# Substitutions in a minibinder against a Pediococcus bacteriocin immunity protein

The target is a bacteriocin immunity protein from Pediococcus.

Target sequence: MGEFTMNEKYQQLSELIGKAFFEPEFKSDPKIQNTITTAATQLHNHEDYTKIAVELSLGITNLYLTQHKVATILKTIYDFVADDADATKLDLQTRRNLGILSGYVRSPLNSDKIW

Starting binder: MSPLDEIKDLLKELEKGRRSYIKELKKALKRYKKDSPYKDGIDNVIDYIDDKFGDDDDDDDDDDDDDAINNIIAIVATVLRYIEKKEKKKKKKK

Backbone model:
Amino acid sequence: MGEFTMNEKYQQLSELIGKAFFEPEFKSDPKIQNTITTAATQLHNHEDYTKIAVELSLGITNLYLTQHKVATILKTIYDFVADDADATKLDLQTRRNLGILSGYVRSPLNSDKIW
Amino acid sequence: MSPLDEIKDLLKELEKGRRSYIKELKKALKRYKKDSPYKDGIDNVIDYIDDKFGDDDDDDDDDDDDDAINNIIAIVATVLRYIEKKEKKKKKKK
């Protein structure tokens, strides 16, 4: 069974985040900077992998919904973390801080129900 | 001492809270950049440091500065790990 250990996932994600600093979009887009910098800090501090995956997934999805495109490196990162980005595994404090406890982030801001 | 080892030592000093080493870190990154195949990533890190600290005369020591320093440490460490992994792959050639 060819399964990544948590340490292997952590190391591979750190490599992808490091690669993102070499992308031209990093310099030109502050939202991309924030997403990547946050992930780098979380990885450096050895924060929970599931939390990092959820935050990356949410951040990249939000960039796509607001910009209608997403840089290739962000697609790669999203694909890498997607199976692990399970918000139901996060504790209540973390979900509250991410705004998930309010029920959902189901509507992108492309609908009539803009809050 | 290799340029990467110099940068790692500066990161250790920053982790100890010795904020004056931000200027030395930026200088060391600039020296490494000049002949490095990783110039583009190093430039992005230097630009991030300049955006957060700007002018050398601006010494603001509140909690926001501590967060910026911690971000810089993480960013530089992450980029160095990526560079070192790329160099390891080159060494695995026959």
């Amino acid at each position: 069974m060819g399964e990544f250990t948590m340490n292997e996932k952590y190391q591979q994600l750190s490599e992808l985040i490091g690669k993102a600093f070499f992308e031209p979009e990093f310099k030109s887009d502050p939202k991309i900077q924030n997403t990547i910098t946050t992930a780098a800090t979380q990885l450096h501090n050895h924060e929970d992998y599931t939390k990092i995956a959820v935050e990356l997934s949410l951040g990249i999805t939000n960039l796509y919904l607001t910009q209608h495109k997403v840089a290739t490196i962000l697609k790669t990162i999203y694909d890498f973390v997607a199976d692990d980005a399970d918000a139901t595994k996060l504790d209540l404090q973390t979900r509250r801080n991410l705004g998930i406890l309010s029920g959902y982030v189901r509507s992108p801001l492309n609908s009539d129900k803009i809050w | 001492m290799s340029p990467l080892d110099e940068i790692k030592d500066l990161l250790k000093e920053l982790e100890k809270g010795r904020r004056s080493y931000i200027k030395e870190l930026k200088k060391a990154l600039k020296r490494y950049k000049k002949d490095s195949p990783y110039k583009d990533g190093i430039d992005n890190v230097i630009d991030y440091i300049d955006d957060k600290f700007g002018d050398d005369d601006d010494d603001d020591d509140d909690d926001d500065d501590d967060d910026a320093i911690n971000n810089i440490i993480a960013i530089v460490a992450t980029v160095l790990r990526y560079i070192e992994k790329k160099e390891k792959k080159k060494k695995k050639k026959k």

All structures and binding effects here are computed rather than measured, and may be mistaken.

## Step 1

Four substitutions in the binder's helix 4, N71V, I75F, A77E and R81A, give a predicted loss against the starting design. Phe75 adds a contact with target Phe26 and Glu77 hydrogen-bonds to target His44, but Val71 cannot keep asparagine's hydrogen bond to target Thr41. Binder Tyr48 and Tyr82 also lose packing, perhaps because the larger ring shifts the fit.

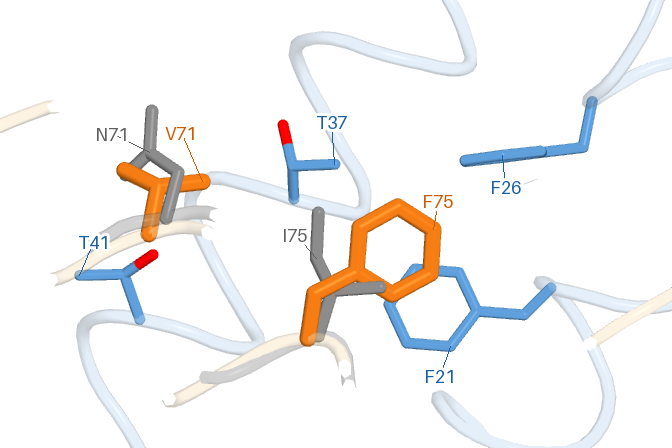
I75F and N71V near target Phe21, Phe26, Thr37 and Thr41, with old side chains gray, new ones orange and target residues blue. These views use one predicted model apiece and draw its polar contacts as dashes; only those that persist from model to model count as bonds in the text.

## Step 2

With Y38A, Y48K, N71M and R81L, predicted affinity is about unchanged. Leu81 settles against target Gln11, Ser14 and Glu15, possibly offsetting the packing on target Thr37 that fades at binder positions 48 and 71. In a binder loop, Ala38 still meets target Phe22 without a ring.

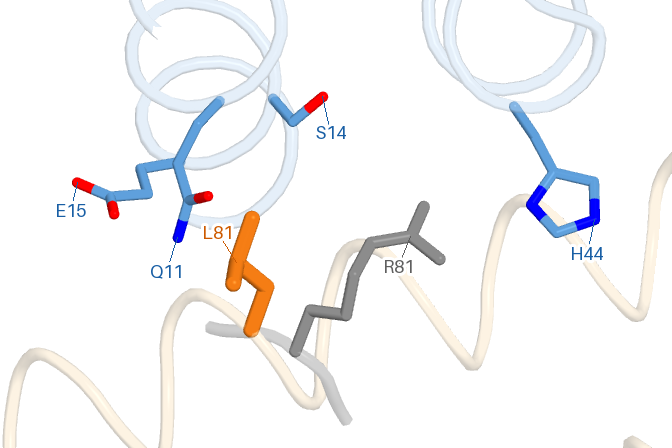
R81L beside target Gln11, Ser14, Glu15 and His44.

## Step 3

E15D, N44I, T78D and K85R come out level in the prediction, so the starting design stays. In helix 3, Ile44 trades a hydrogen bond to the backbone of target Phe21 for nonpolar packing, and binder Asp47 loses its salt bridge to target Lys27. New hydrogen bonds, including Asp15 to target His44 and Asp78 to target Ser14, may compensate.

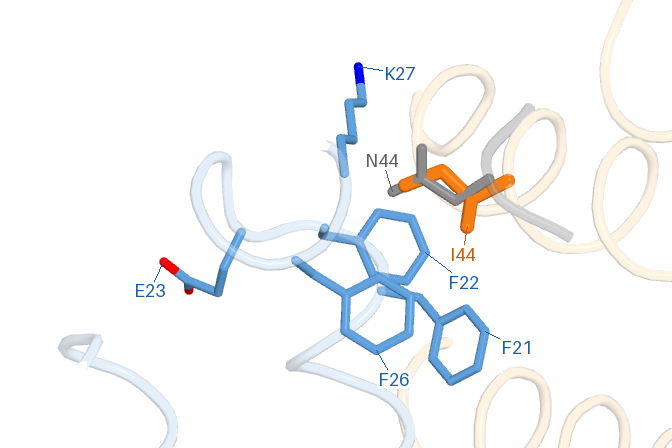
N44I among target Phe21, Phe26 and Lys27.

## Step 4

The variant carrying Y48V, D51N, I73V and K91A is predicted to bind more tightly and becomes the best design so far. In helix 3, Tyr48 lay against target Thr37, whereas Val48 meets target Phe26. Binder Val45 now packs against target Phe21, Thr78 reaches target Ala40, and Asn70 hydrogen-bonds to target Asn45.

Smaller side chains may let the helices seat better, though no substitution can be credited alone. Val73 only grazes target His44, and binder positions 51 and 91 make no lasting contact.

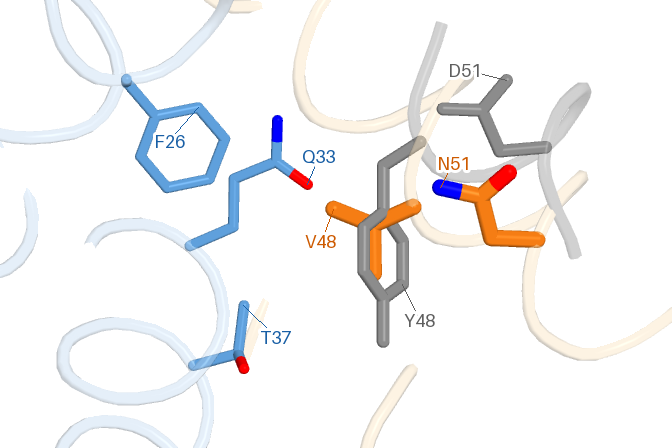
Y48V and D51N with target Phe26, Gln33 and Thr37.

## Step 5

G41M, N70H, A74V and K85A bring a large predicted loss, and the binder can no longer be placed reliably. Previously, Gly41 in helix 3 skimmed target Phe21 and Phe22, while Ala74 in helix 4 rested on target Thr41 and His44. Added bulk may crowd either spot, and Ala85 cannot form lysine's salt bridge to target Glu15.

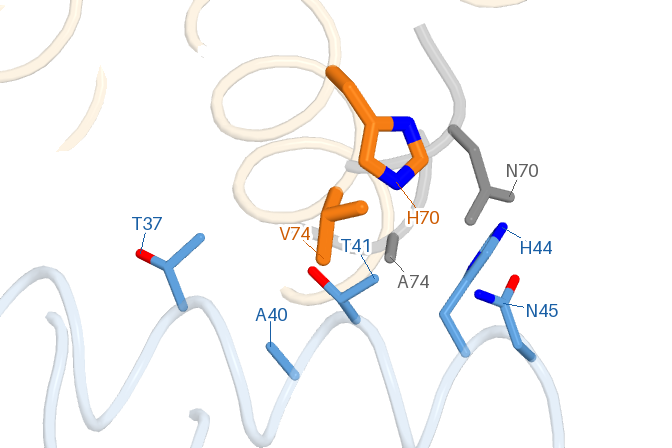
A74V and N70H near target Thr41, His44 and Asn45.

## Step 6

Combining N44K, N70M, N71Q and Y82F yields a design that is inferior by the score. In helix 4, Phe82 keeps tyrosine's contacts with target Gly18, Lys19 and Phe22. The likelier cost is polar: the hydrogen bonds from the three replaced asparagines disappear, as does the salt bridge to target Lys27, which the binder's new lysine may repel.

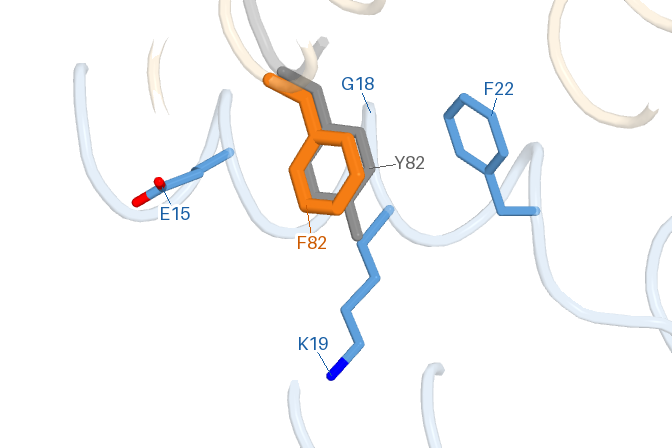
Y82F beside target Glu15, Gly18, Lys19 and Phe22.

## Step 7

Predicted affinity decreases sharply with Y38F, N71T, V79W and Y82V. No trustworthy complex emerges, so only the old contacts offer clues. Binder Val79, in helix 4, fitted against target Phe21 and Phe22, where tryptophan may be too large. Val82 probably cannot cover the surface that tyrosine did.

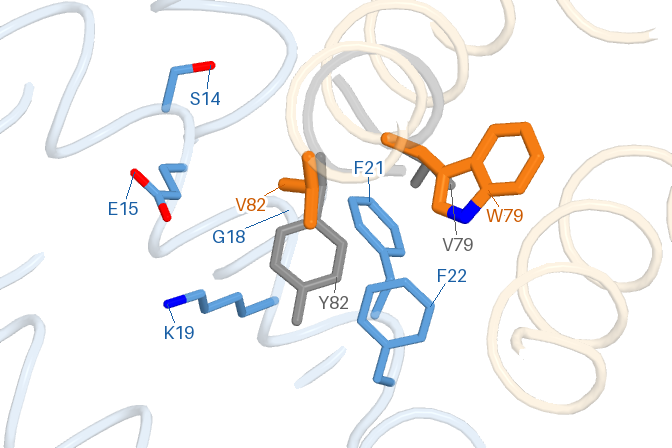
Y82V and V79W with target Gly18, Lys19, Phe21 and Phe22.

## Step 8

G41E, A74I, I83A and K89N come out far behind in the prediction, leaving the binding mode uncertain. As in step 5, binder positions 41 and 74 both grow, again suggesting crowding. Glu41 would also bring charge toward the target's aromatic rings, while Ala83 shortens a side chain that leaned on target Phe22.

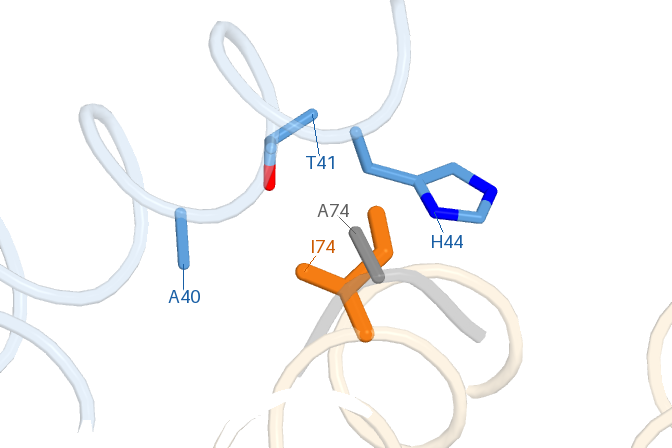
A74I near target Ala40, Thr41 and His44.

## Step 9

With E15Q, N44I, I75T and Y82D, the binder is predicted to bind much more weakly and finds no convincing position. Its Ile75 had covered target Phe21 and Thr37, and its Tyr82 had lain across target Gly18, Lys19 and Phe22. Smaller, more polar replacements plausibly strip away that hydrophobic packing.

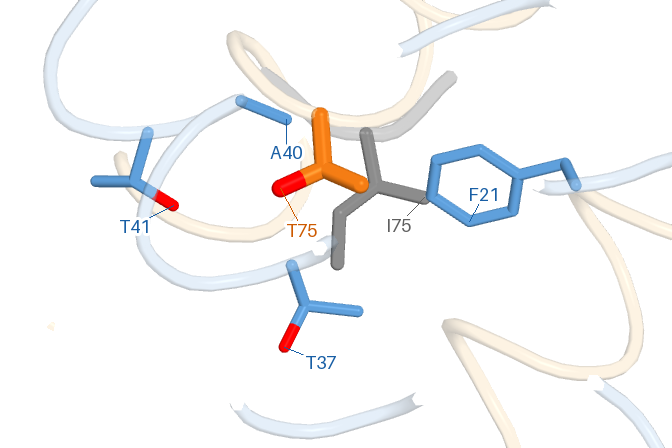
I75T, laid onto the earlier design's pose, with target Phe21, Thr37, Ala40 and Thr41.

## Step 10

A predicted loss follows E15L, N44T, N71R and Y82F. Thr44 preserves the backbone hydrogen bond to target Phe21, Arg71 bonds to target Thr37 and Thr38 instead of Thr41, and Phe82 retains the ring's packing. Binder Thr78 loses touch with target Ala40, but the contacts do not clearly explain the result.

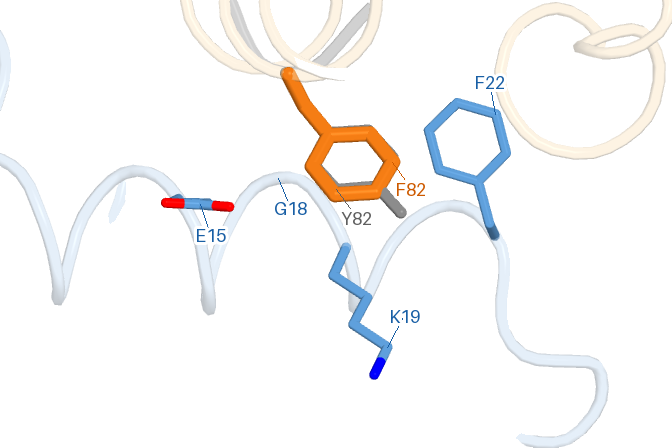
Y82F with target Glu15, Gly18, Lys19 and Phe22.

## Step 11

D62P, D66K, D67R and A77T, all in helix 4, produce a predicted gain and are carried forward with the step 4 substitutions. Thr77 packs against target His44, which alanine only brushed, although binder Arg81 loses a hydrogen bond to target Ser14.

The other three positions make no persistent target contact. Replacing their aspartates reduces the charge of a very acidic stretch, which could matter as much as the new packing.

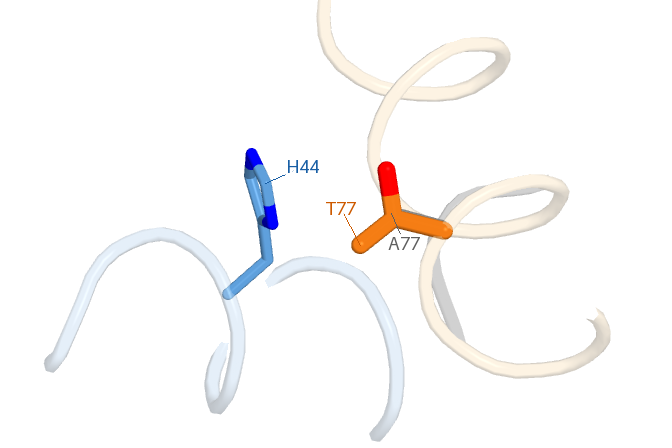
A77T beside target His44.

## Step 12

V45D, A74P, Y82F and K85E leave the binder far inferior by the score to the best design so far. Asp45 largely gives up valine's packing on target Phe21, and Glu85 replaces the salt bridge to target Glu15 with a like charge. Pro74 keeps alanine's contacts but may distort helix 4, where Asn70 and Asn71 both lose their hydrogen bonds to the target.

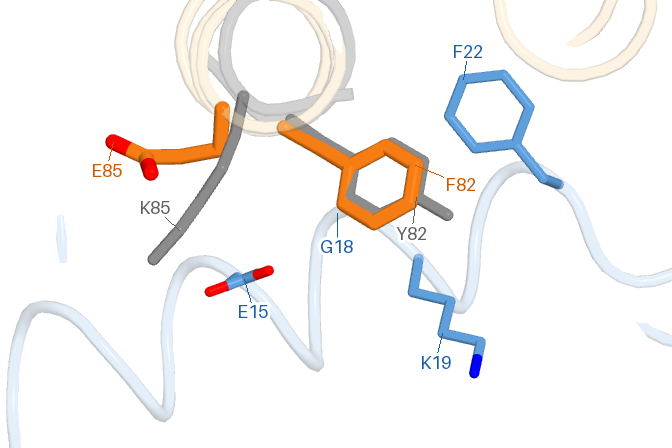
Y82F and K85E near target Glu15, Gly18, Lys19 and Phe22.

## Step 13

Together, Y38F, V45L, V79A and K85R cause a large predicted loss. Phe38, Leu45 and Arg85 keep their target partners, whereas Ala79 holds target Phe22 but no longer reaches Phe21. A gap in the hydrophobic center is plausible, though the contact changes look modest for such a drop.

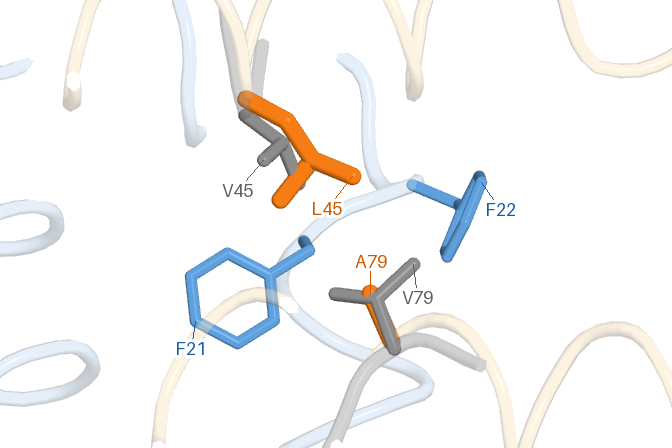
V79A and V45L with target Phe21 and Phe22.

## Step 14

The design with G41I, V48S, T77S and Y82K comes out far behind in the prediction, with no dependable docked structure. The serines offer less nonpolar surface where Val48 met target Phe26 and Thr37, and where Thr77 met target His44. Enlarging binder Gly41 and removing the Tyr82 ring may also contribute.

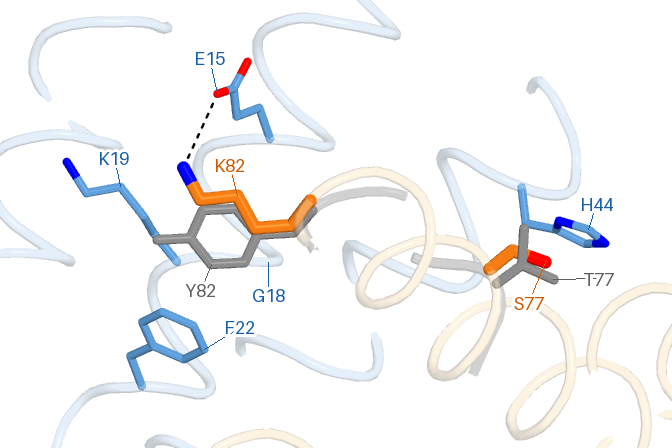
Y82K and T77S near target Glu15, Gly18, Lys19, Phe22 and His44.

## Step 15

After D47E, V48L, V73A and A74F, predicted affinity decreases. Glu47 maintains the salt bridge to target Lys27, but Leu48 loses target Thr37. Phe74 extends to target Asn45, while binder Asn70 and Asn71 lose their hydrogen bonds. The ring seems to find room, perhaps at its neighbors' expense.

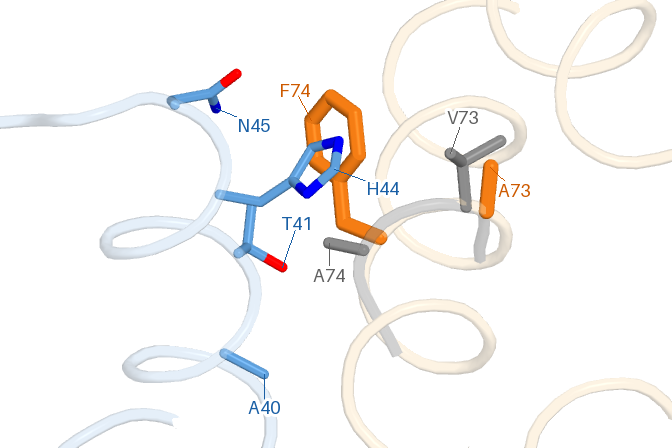
A74F and V73A beside target Ala40, Thr41, His44 and Asn45.

## Step 16

N71F, I83V, K85L and K89R make little difference to predicted affinity and are not kept. Phe71 exchanges a hydrogen bond to target Thr41 for packing on target Thr37, and Val83 scarcely reaches target Phe22. Leu85 still lies against target Glu15, while Arg89, one helical turn along, takes over the salt bridge.

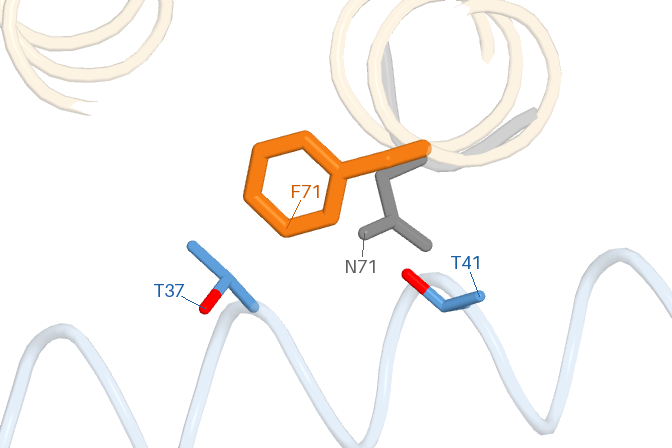
N71F with target Thr37 and Thr41.

## Step 17

Y38L, N44M, T78H and V79Y give a binder predicted to bind far more weakly, with its placement unresolved. Compact Thr78 had fitted against target Ile17 and Ala40, and Val79 against target Phe21 and Phe22. Two rings here may overfill the interface, echoing the tryptophan of step 7.

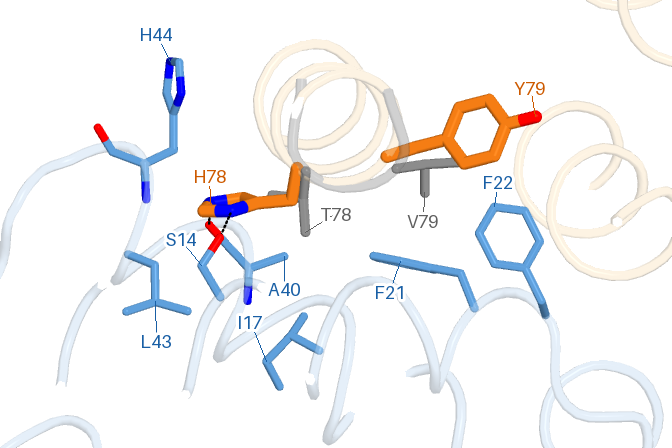
T78H and V79Y among target Ile17, Phe21, Phe22 and Ala40.

## Step 18

For G41Y, N71Q, I75F and K89R, the result is a large predicted loss and no credible bound arrangement. Binder Phe75 still allowed a defined complex in step 1, as did Gln71 and Arg89 in other steps. Suspicion therefore falls on Tyr41 crowding target Phe21 and Phe22, although it is not tested alone.

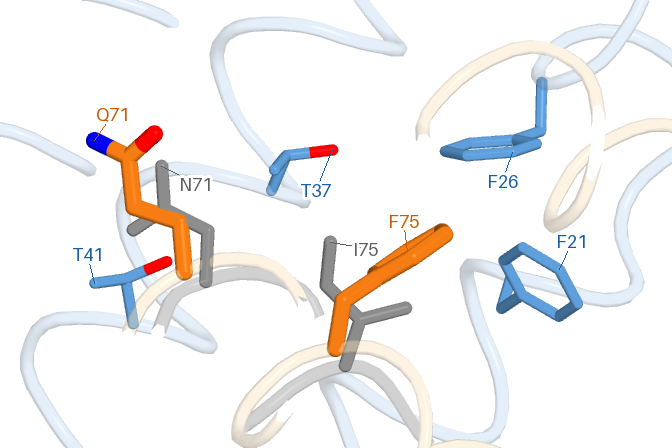
I75F and N71Q near target Phe21, Phe26, Thr37 and Thr41.

## The resulting design

The best design overall combines Y48V, D51N, I73V and K91A from step 4 with D62P, D66K, D67R and A77T from step 11. It is superior to the start by the score, and its interface is modelled with confidence.

Final binder: MSPLDEIKDLLKELEKGRRSYIKELKKALKRYKKDSPYKDGIDNVIDVIDNKFGDDDDDDDPDDDKRAINNIVAIVTTVLRYIEKKEKKKAKKK

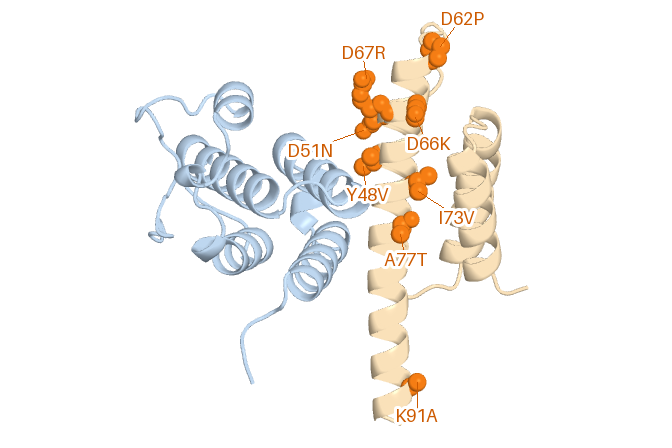
The whole final complex, with the target pale blue, the binder pale orange and side chains that differ from the start as orange spheres.

## What this target wants from a binder

Because substitutions come in groups, each preference is an inference. The predictions favor medium-sized hydrophobic side chains around target Phe21, Phe22 and Phe26, supplied by binder Val45, Val48, Ile75 and Val79. They also favor an aromatic ring at binder position 82. Tyrosine is the safer choice, since phenylalanine keeps the contacts but appears only in variants with predicted losses.

Near target His44, the favored binder residues are a small Ala74 and a slightly fuller Thr77. Polar links surround the center: binder Asn44, Asn70 and Asn71 make hydrogen bonds, Asp47 pairs with target Lys27, and a positive residue at binder position 85 or 89 pairs with target Glu15. Several of these links appear exchangeable when other contacts compensate. A less acidic stretch at binder positions 62 to 67 may help too.

On the binder, the predictions argue against enlarging Gly41 or Ala74, making Val79 either smaller or aromatic, removing the ring at position 82, and placing charged residues against the target's phenylalanines.